# Nanobody changes at the interface with a minor tail protein

The target was the minor tail protein of Anaerotruncus colihominis, possibly a single domain of it.

Target sequence: MGFETFTKGMQDANEVLNRNFAAVETQLSSKAGAEPPQKFELPLAEGWTKYQQPYYQRNAFGEVTIWGSVKKDSAIGRGDVITTLPKGFWPPAPFETPAMKFVDGAPTAVMVFVHGNGQISTSATTSTGSAALSFIITYAGQ

Starting nanobody, numbered sequentially along the chain: QVQLVESGGGLVQAGGSLRLSCAASGSTGRYFFMGWYRQAPGKQRELVAAIILGVFIVYADSVKGRFTLSRDNAKNTVYLQMNSLKPEDTAVYYCNVFSDEAYWGQGTQVTVSS

Predicted starting complex, target first:
Amino acid sequence: MGFETFTKGMQDANEVLNRNFAAVETQLSSKAGAEPPQKFELPLAEGWTKYQQPYYQRNAFGEVTIWGSVKKDSAIGRGDVITTLPKGFWPPAPFETPAMKFVDGAPTAVMVFVHGNGQISTSATTSTGSAALSFIITYAGQ
Amino acid sequence: QVQLVESGGGLVQAGGSLRLSCAASGSTGRYFFMGWYRQAPGKQRELVAAIILGVFIVYADSVKGRFTLSRDNAKNTVYLQMNSLKPEDTAVYYCNVFSDEAYWGQGTQVTVSS
């Protein structure tokens, strides 16, 4: 953001002030009018389908939120990739966060791993299909 | 050490309604899963409806549009309103919650006559 500078004894200082305030107003209008974040359907890897439609979004502050419920048509293996997020939604560093596994057995806590390349994988395992995973994941985007 | 108190089961004619209730007590009051499973004779236990992570409400396809799950957070109670009941809804309905581990209710019989 660049503004014109003032100097002592400057002629037409009112015009410089007016231009600088116009520049501030323009910048504030673009920020103050920021739209609510658009949510996008989470792109699911082969074998995964929605249980409750999952979404991802990035807000005006750069916070990414990913939420929903997914299921797999076959047994879940440790490290299975659920999704790969597009660039612009990747975390600054990889991390783990809890998720709930449910459906064909008692609900349990499991981990999901958010990778630096936008992949999300799970520590969950099942011997047969029909389990679902529910998650709410949030982080500061790059 | 979570205790679950279930109520509301019984016998009803097809097309009728029932409301199941499950009150949870004996934990710090944070439940990451609260819901209902059911098991008919000779069949596997199946999820009916649940509130997950405090925000997601999910339903089995067979009950969507007919059953409504709700929660009273102040009472740690989950309710299942079952409308337009069908004979295939006949089962033992189990309340299930997750806090530090999963806890199950004793089950309540729902019988829907044709």
């Amino acid at each position: 953001m660049g503004f014109e500078t003032f100097t002592k004894g400057m002629q037409d200082a009112n015009e410089v002030l007016n231009r600088n305030f116009a520049a501030v107003e323009t910048q504030l209008s673009s920020k103050a009018g920021a739209e609510p974040p658009q949510k996008f359907e989470l792109p699911l890897a082969e074998g995964w389908t929605k249980y409750q439609q999952p979404y991802y979004q990035r807000n005006a502050f750069g916070e990414v939120t990913i939420w929903g419920s997914v299921k797999k048509d076959s047994a879940i293996g440790r490290g299975d990739v659920i999704t790969t997020l597009p660039k612009g939604f990747w975390p600054p560093a990889p991390f783990e966060t809890p998720a709930m596994k449910f459906v064909d057995g008692a609900p349990t806590a499991v981990m999901v791993f958010v990778h630096g390349n936008g992949q999300i994988s799970t520590s969950a395992t099942t011997s047969t299909g029909s389990a679902a995973l529910s998650f709410i994941i949030t982080y500061a985007g790059q | 050490q979570v205790q679950l108190v279930e109520s509301g089961g019984g016998l009803v004619q097809a097309g009728g309604s029932l409301r199941l209730s499950c009150a949870a007590s004996g934990s710090t009051g944070r439940y990451f899963f609260m819901g209902w499973y059911r098991q008919a004779p000779g069949k596997q236990r199946e999820l009916v409806a649940a509130i997950i992570l405090g925000v997601f409400i999910v339903y089995a396809d067979s009950v969507k549009g007919r059953f409504t799950l709700s929660r009273d957070n102040a009472k740690n109670t989950v309710y299942l309103q079952m409308n337009s009941l069908k004979p295939e809804d006949t089962a033992v309905y189990y309340c299930n919650v997750f806090s530090d581990e999963a806890y199950w209710g004793q089950g309540t019989q729902v019988t829907v006559s044709s």

All structures were computed, and each reported effect reflects how a predicted interface was rated, with nothing measured.

## CDR1, CDR2 and CDR3 against the target's strands

Trial 1 applied F32Y/F56I/N96W to the starting nanobody, the initial working design. Binder F32 only grazed target M100, F56 lay against target W67, G68, F135 and I136, and N96 rested on target P107. The set was predicted to be harmful. No reliable pose emerged, and the effect could not be assigned to any one change.

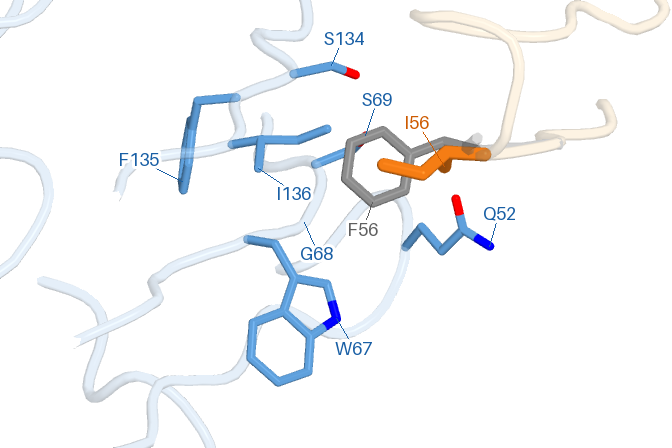
F56I overlaid on the earlier pose near target W67, G68, F135 and I136, with the old side chain gray, the new one orange and target residues blue. Throughout, dashed lines are the polar contacts of just the one model drawn; the text goes by what most predictions agree on, which may be fewer bonds.

Trial 2 paired F56M/F98H. Binder F56 covered the target patch around W67 and I136, while F98 in CDR3 packed against target M100, P107, T108 and A109. This was computed to be unfavorable, and the placement became uncertain. A more polar histidine may have suited that largely nonpolar surface poorly, though methionine could also have been responsible.

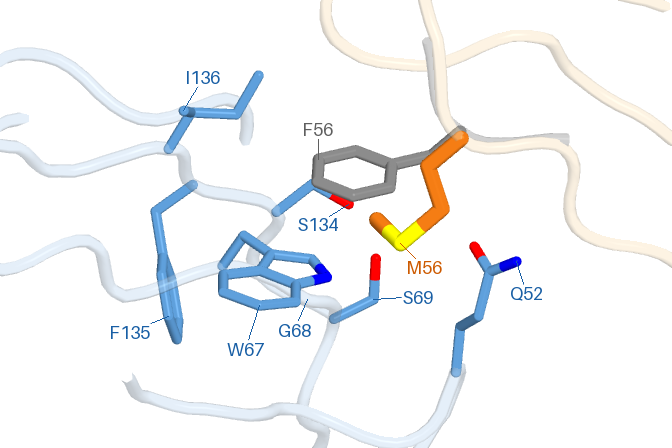
F56M overlaid on the earlier pose, beside target W67, G68, F135 and I136.

Trial 3, F32W/F33V, altered neighbors in CDR1: F32 at the edge of target M100, and F33 against target F102 and P107. The pair was predicted to be harmful. With no dependable pose, it remained only an inference that valine was too short to replace the ring at 33.

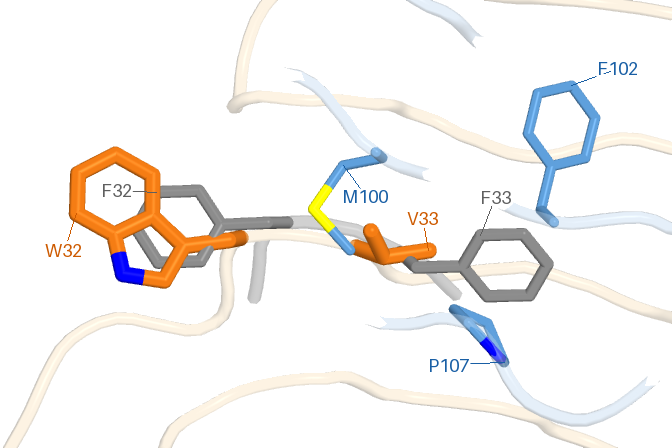
F33V and F32W with target M100, F102 and P107.

Trial 4 made F33W alone, replacing the same phenyl ring on target F102 and P107. The change was computed to be unfavorable and left the binder without a convincing placement. Tryptophan is also aromatic, so the site probably depended on the size and shape of phenylalanine.

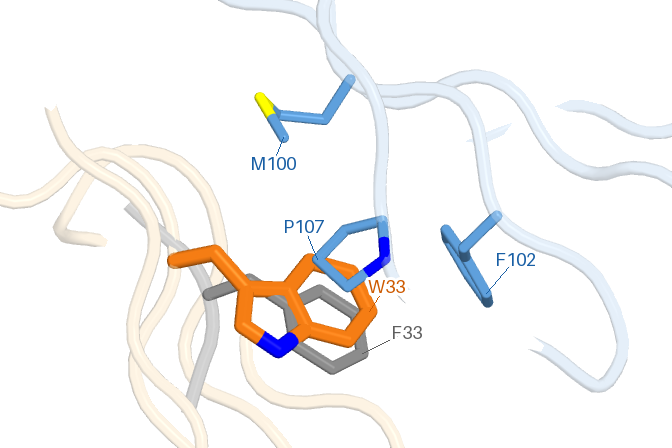
F33W beside target M100, F102 and P107.

In trial 5, F56Q/V58W replaced the ring on target W67 and I136 and a valine that packed against target Y51 and Q52. Together they were predicted to be harmful. The complex could not be modelled with confidence; a polar amide on a hydrophobic patch and crowding at 58 were both plausible causes.

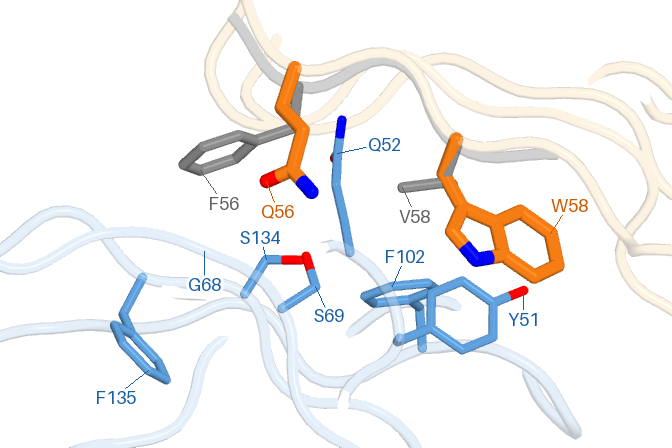
F56Q and V58W overlaid on the earlier pose, near target Y51, Q52, G68 and F135.

Trial 6 combined F33I/L53Y/F56V. Binder L53 sat on target M100, S134, F135 and I136, F33 on target F102 and P107, and F56 on the W67 patch. The computed effect was unfavorable, with no trustworthy pose. The loss of the rings, or a hydroxyl among nonpolar residues, may have been responsible.

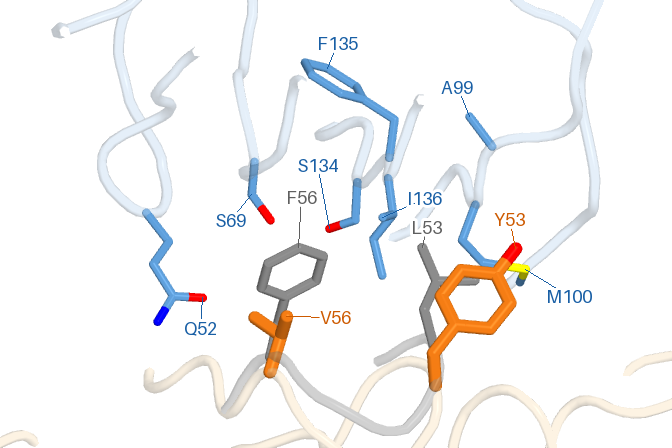
L53Y and F56V overlaid on the earlier pose, with target M100, S134, F135 and I136.

Trial 7 introduced F32M/L53F/I57V. Binder F32 skimmed target M100, L53 packed between target M100 and I136, and I57 made a backbone hydrogen bond to target Q52. The combination was predicted to be helpful and became the working design. M32 now packed against M100, F53 reached target A99 as well as M100, F135 and I136, and V57 kept the backbone bond. Elsewhere, binder Y37 gained target P107 and V58 gained target F102, while V55 slipped from I136. A flexible methionine and a broader ring may have covered the surface around M100 more fully, but their contributions were not separated.

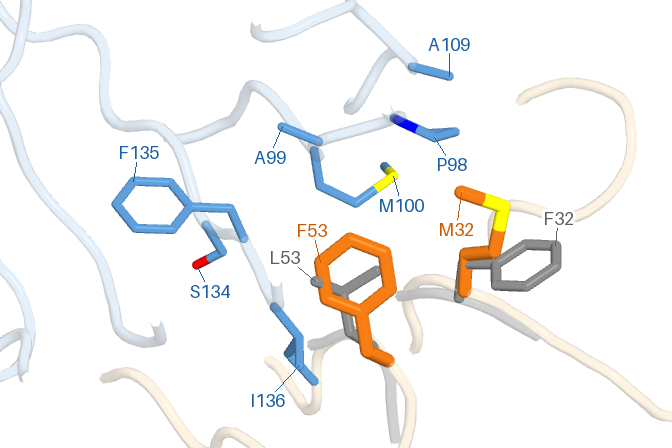
L53F and F32M with target A99, M100, F135 and I136.

## CDR3 and the target loop at P107

Trial 8 was the single change A102N, at a binder alanine that rested on target P107. It was computed to be favorable and was carried forward. N102 kept that packing and added a hydrogen bond to the P107 backbone. Its amide can donate to a backbone carbonyl, which alanine's methyl cannot, and this likely explained the gain.

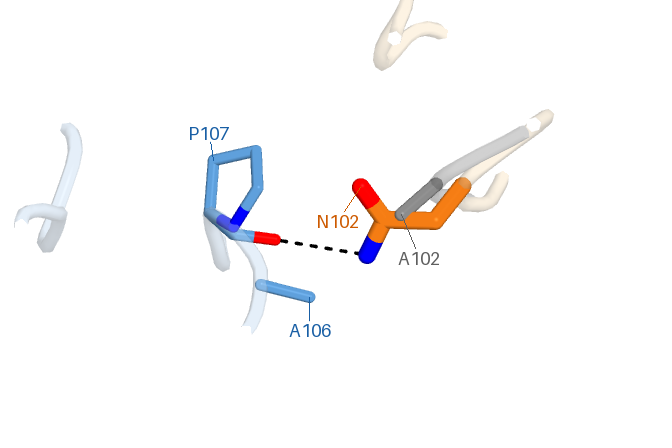
A102N next to target A106 and P107.

Trial 9 made M32L/F53L/N102A. Binder M32 packed on target M100, F53 spanned target A99, M100, S134, F135 and I136, and N102 bonded to the target P107 backbone. The set was predicted to be very harmful. L32 still touched M100, but L53 missed A99, and A102 only brushed target A106 and P107. The backbone bond between binder Y59 and target Y51 also disappeared. Losing the asparagine's bond probably contributed, in keeping with trial 8.

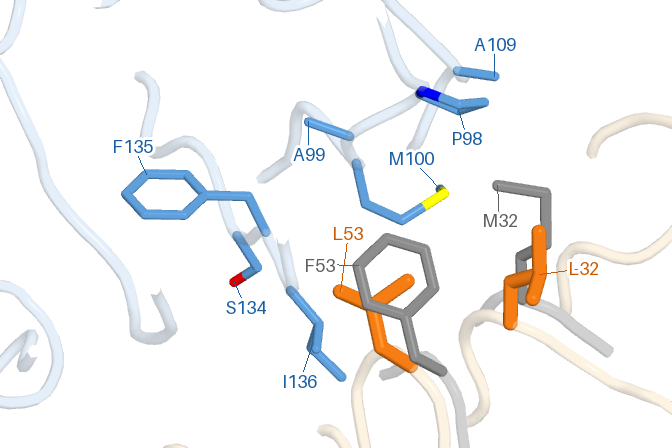
F53L and M32L with target A99, M100, F135 and I136.

## The surface around target M100, F102 and S134

Trial 10, F33R/F53I/F56Y, exchanged binder rings that lay on target M100, F102 and P107 (F33), on the stretch from A99 to I136 (F53), and on W67 and I136 (F56). It was computed to be strongly unfavorable. No credible pose remained. Placing a charged arginine against nonpolar side chains was one likely cost, though it was not tested alone.

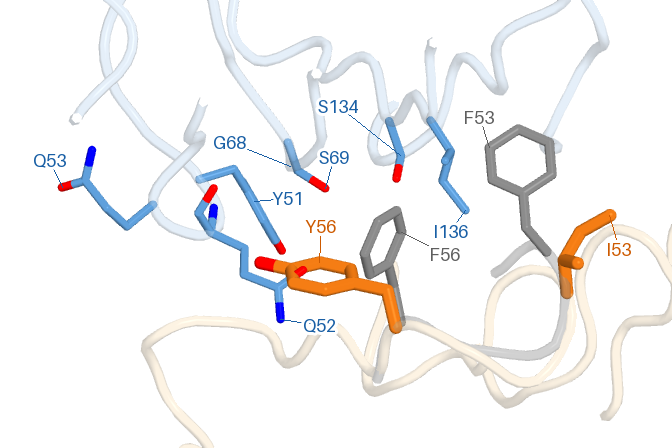
F53I and F56Y overlaid on the earlier pose, near target Q52, G68, S134 and I136.

Trial 11 changed only I52Y, where the binder's isoleucine nestled against target M100, F102 and S134. This was predicted to be very harmful, and the binder no longer had a well-defined placement. The space probably fitted a compact aliphatic side chain and could not accommodate a long phenolic ring.

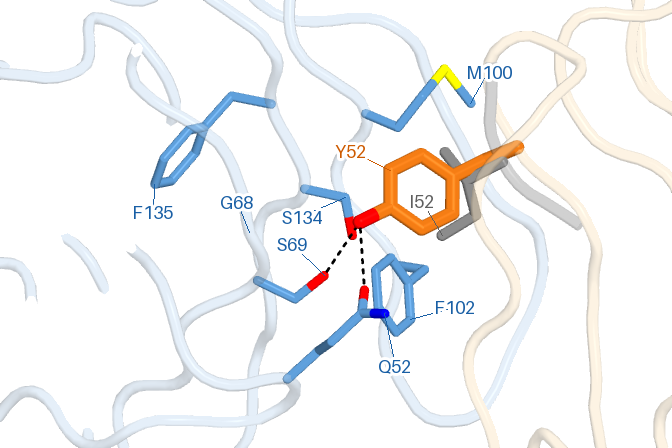
I52Y among target M100, F102 and S134.

Trial 12 brought together I52F/F53E/N102D. Binder I52 and F53 both packed on target M100 and S134, and N102 bonded to the target P107 backbone. The result was computed to be highly unfavorable, without a reliable pose. Each change had a possible cost: a ring in the tight space at 52, a charge on the hydrophobic patch at 53, and a carboxylate unable to donate the hydrogen bond at 102.

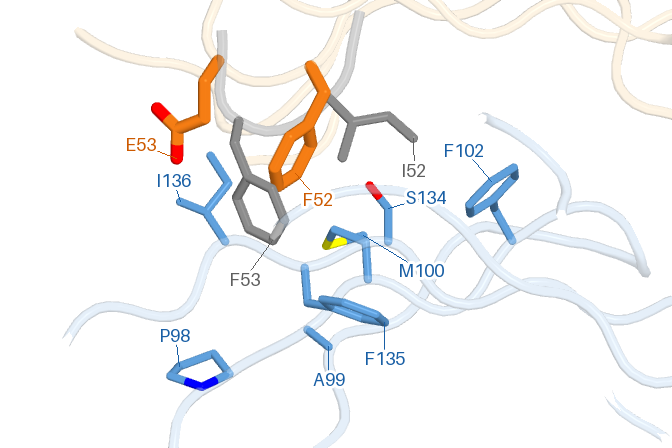
I52F and F53E overlaid on the earlier pose, with target A99, M100, F102, S134 and I136.

## CDR2 beside target W67 and I136

Trial 13 made F56L/E101D. Binder F56 packed against target W67 and I136, whereas E101 had no consistent contact with the target. The pair was predicted to be helpful, and both changes entered the working design. L56 touched the same residues, D101 still had no steady partner, and binder Y37 gained packing on target A106. Leucine evidently could stand in for the ring, but the contacts did not clearly explain the improvement.

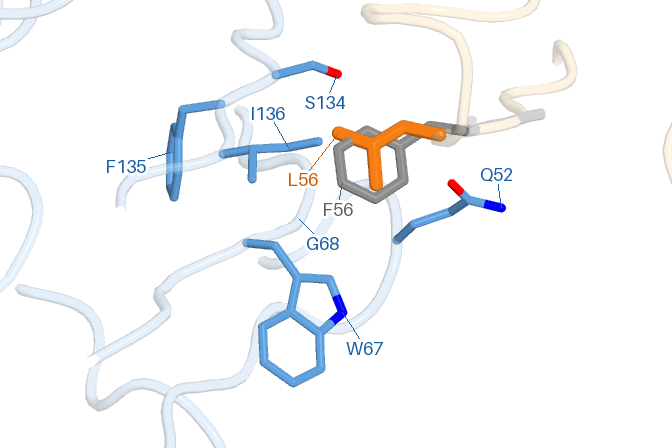
F56L beside target W67 and I136.

In trial 14, L56Y/F98W/N102D replaced the leucine on target W67 and I136, the ring on target M100, P107 and A109, and the asparagine bonded to P107. The computed effect was strongly unfavorable, and the pose was uncertain. Extra bulk at 56 or 98 may have interfered, and aspartate again removed the hydrogen-bond donor.

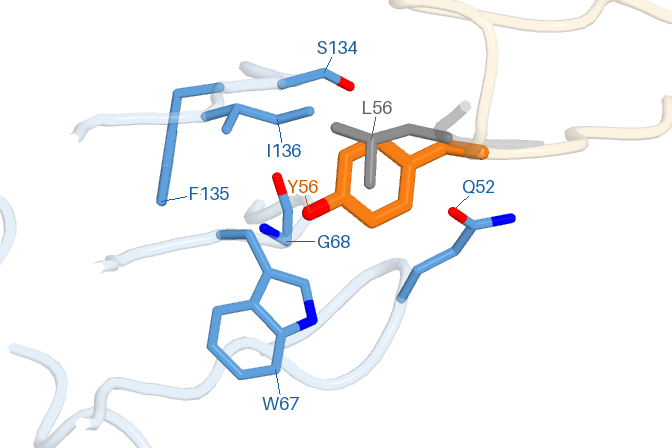
L56Y near target W67, G68 and I136.

Trial 15 tested V55W/Y59V. Binder V55 made only glancing contact with target I136, and Y59 formed a backbone hydrogen bond to target Y51. The pair was predicted to be harmful. W55 packed against target W67 and I136, and binder L47 gained Y51, but V59 lost the bond and hardly reached Y51. The added packing may have failed to offset a disturbed backbone alignment.

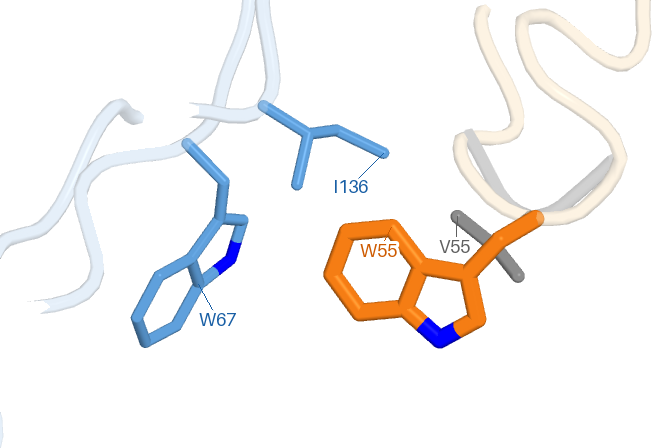
V55W with target W67 and I136.

## The interface as a whole

The best design came from trial 13 and carried F32M/L53F/F56L/I57V/E101D/A102N. It was computed to be far more favorable than the start, although its predicted interface was only moderately confident.

Final sequence: QVQLVESGGGLVQAGGSLRLSCAASGSTGRYMFMGWYRQAPGKQRELVAAIIFGVLVVYADSVKGRFTLSRDNAKNTVYLQMNSLKPEDTAVYYCNVFSDDNYWGQGTQVTVSS

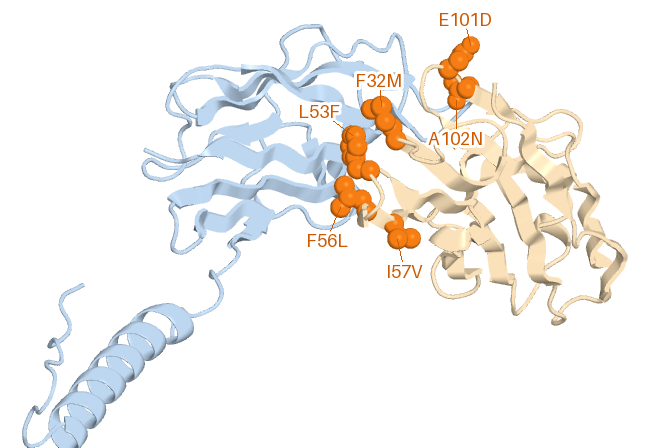
The whole final complex, with the target pale blue, the binder pale orange and side chains that differ from the start as orange spheres.

The predictions favored close-fitting hydrophobic side chains over the target's strands. Binder F33, I52, F53 and F98, joined by M32, surrounded target M100 and between them reached F102, P107 and I136, while L56 covered target W67 and I136. Binder Y37, N96 and W104 packed against the target loop around A106 and P107.

Backbone contacts bordered this core: binder V57 and Y59 bonded to target Q52 and Y51, and framework R45 and L47 to target G105 and V103. At binder 102, the predictions favored asparagine, a small hydrogen-bond donor for the target P107 backbone.

The clearest things to avoid were larger side chains at binder 33 and 52, where F33W and I52Y were each unfavorable alone. Combined changes also argued, less directly, against charges at 33 or 53, aspartate at 102, replacing F98, and disturbing the backbone bond at 59.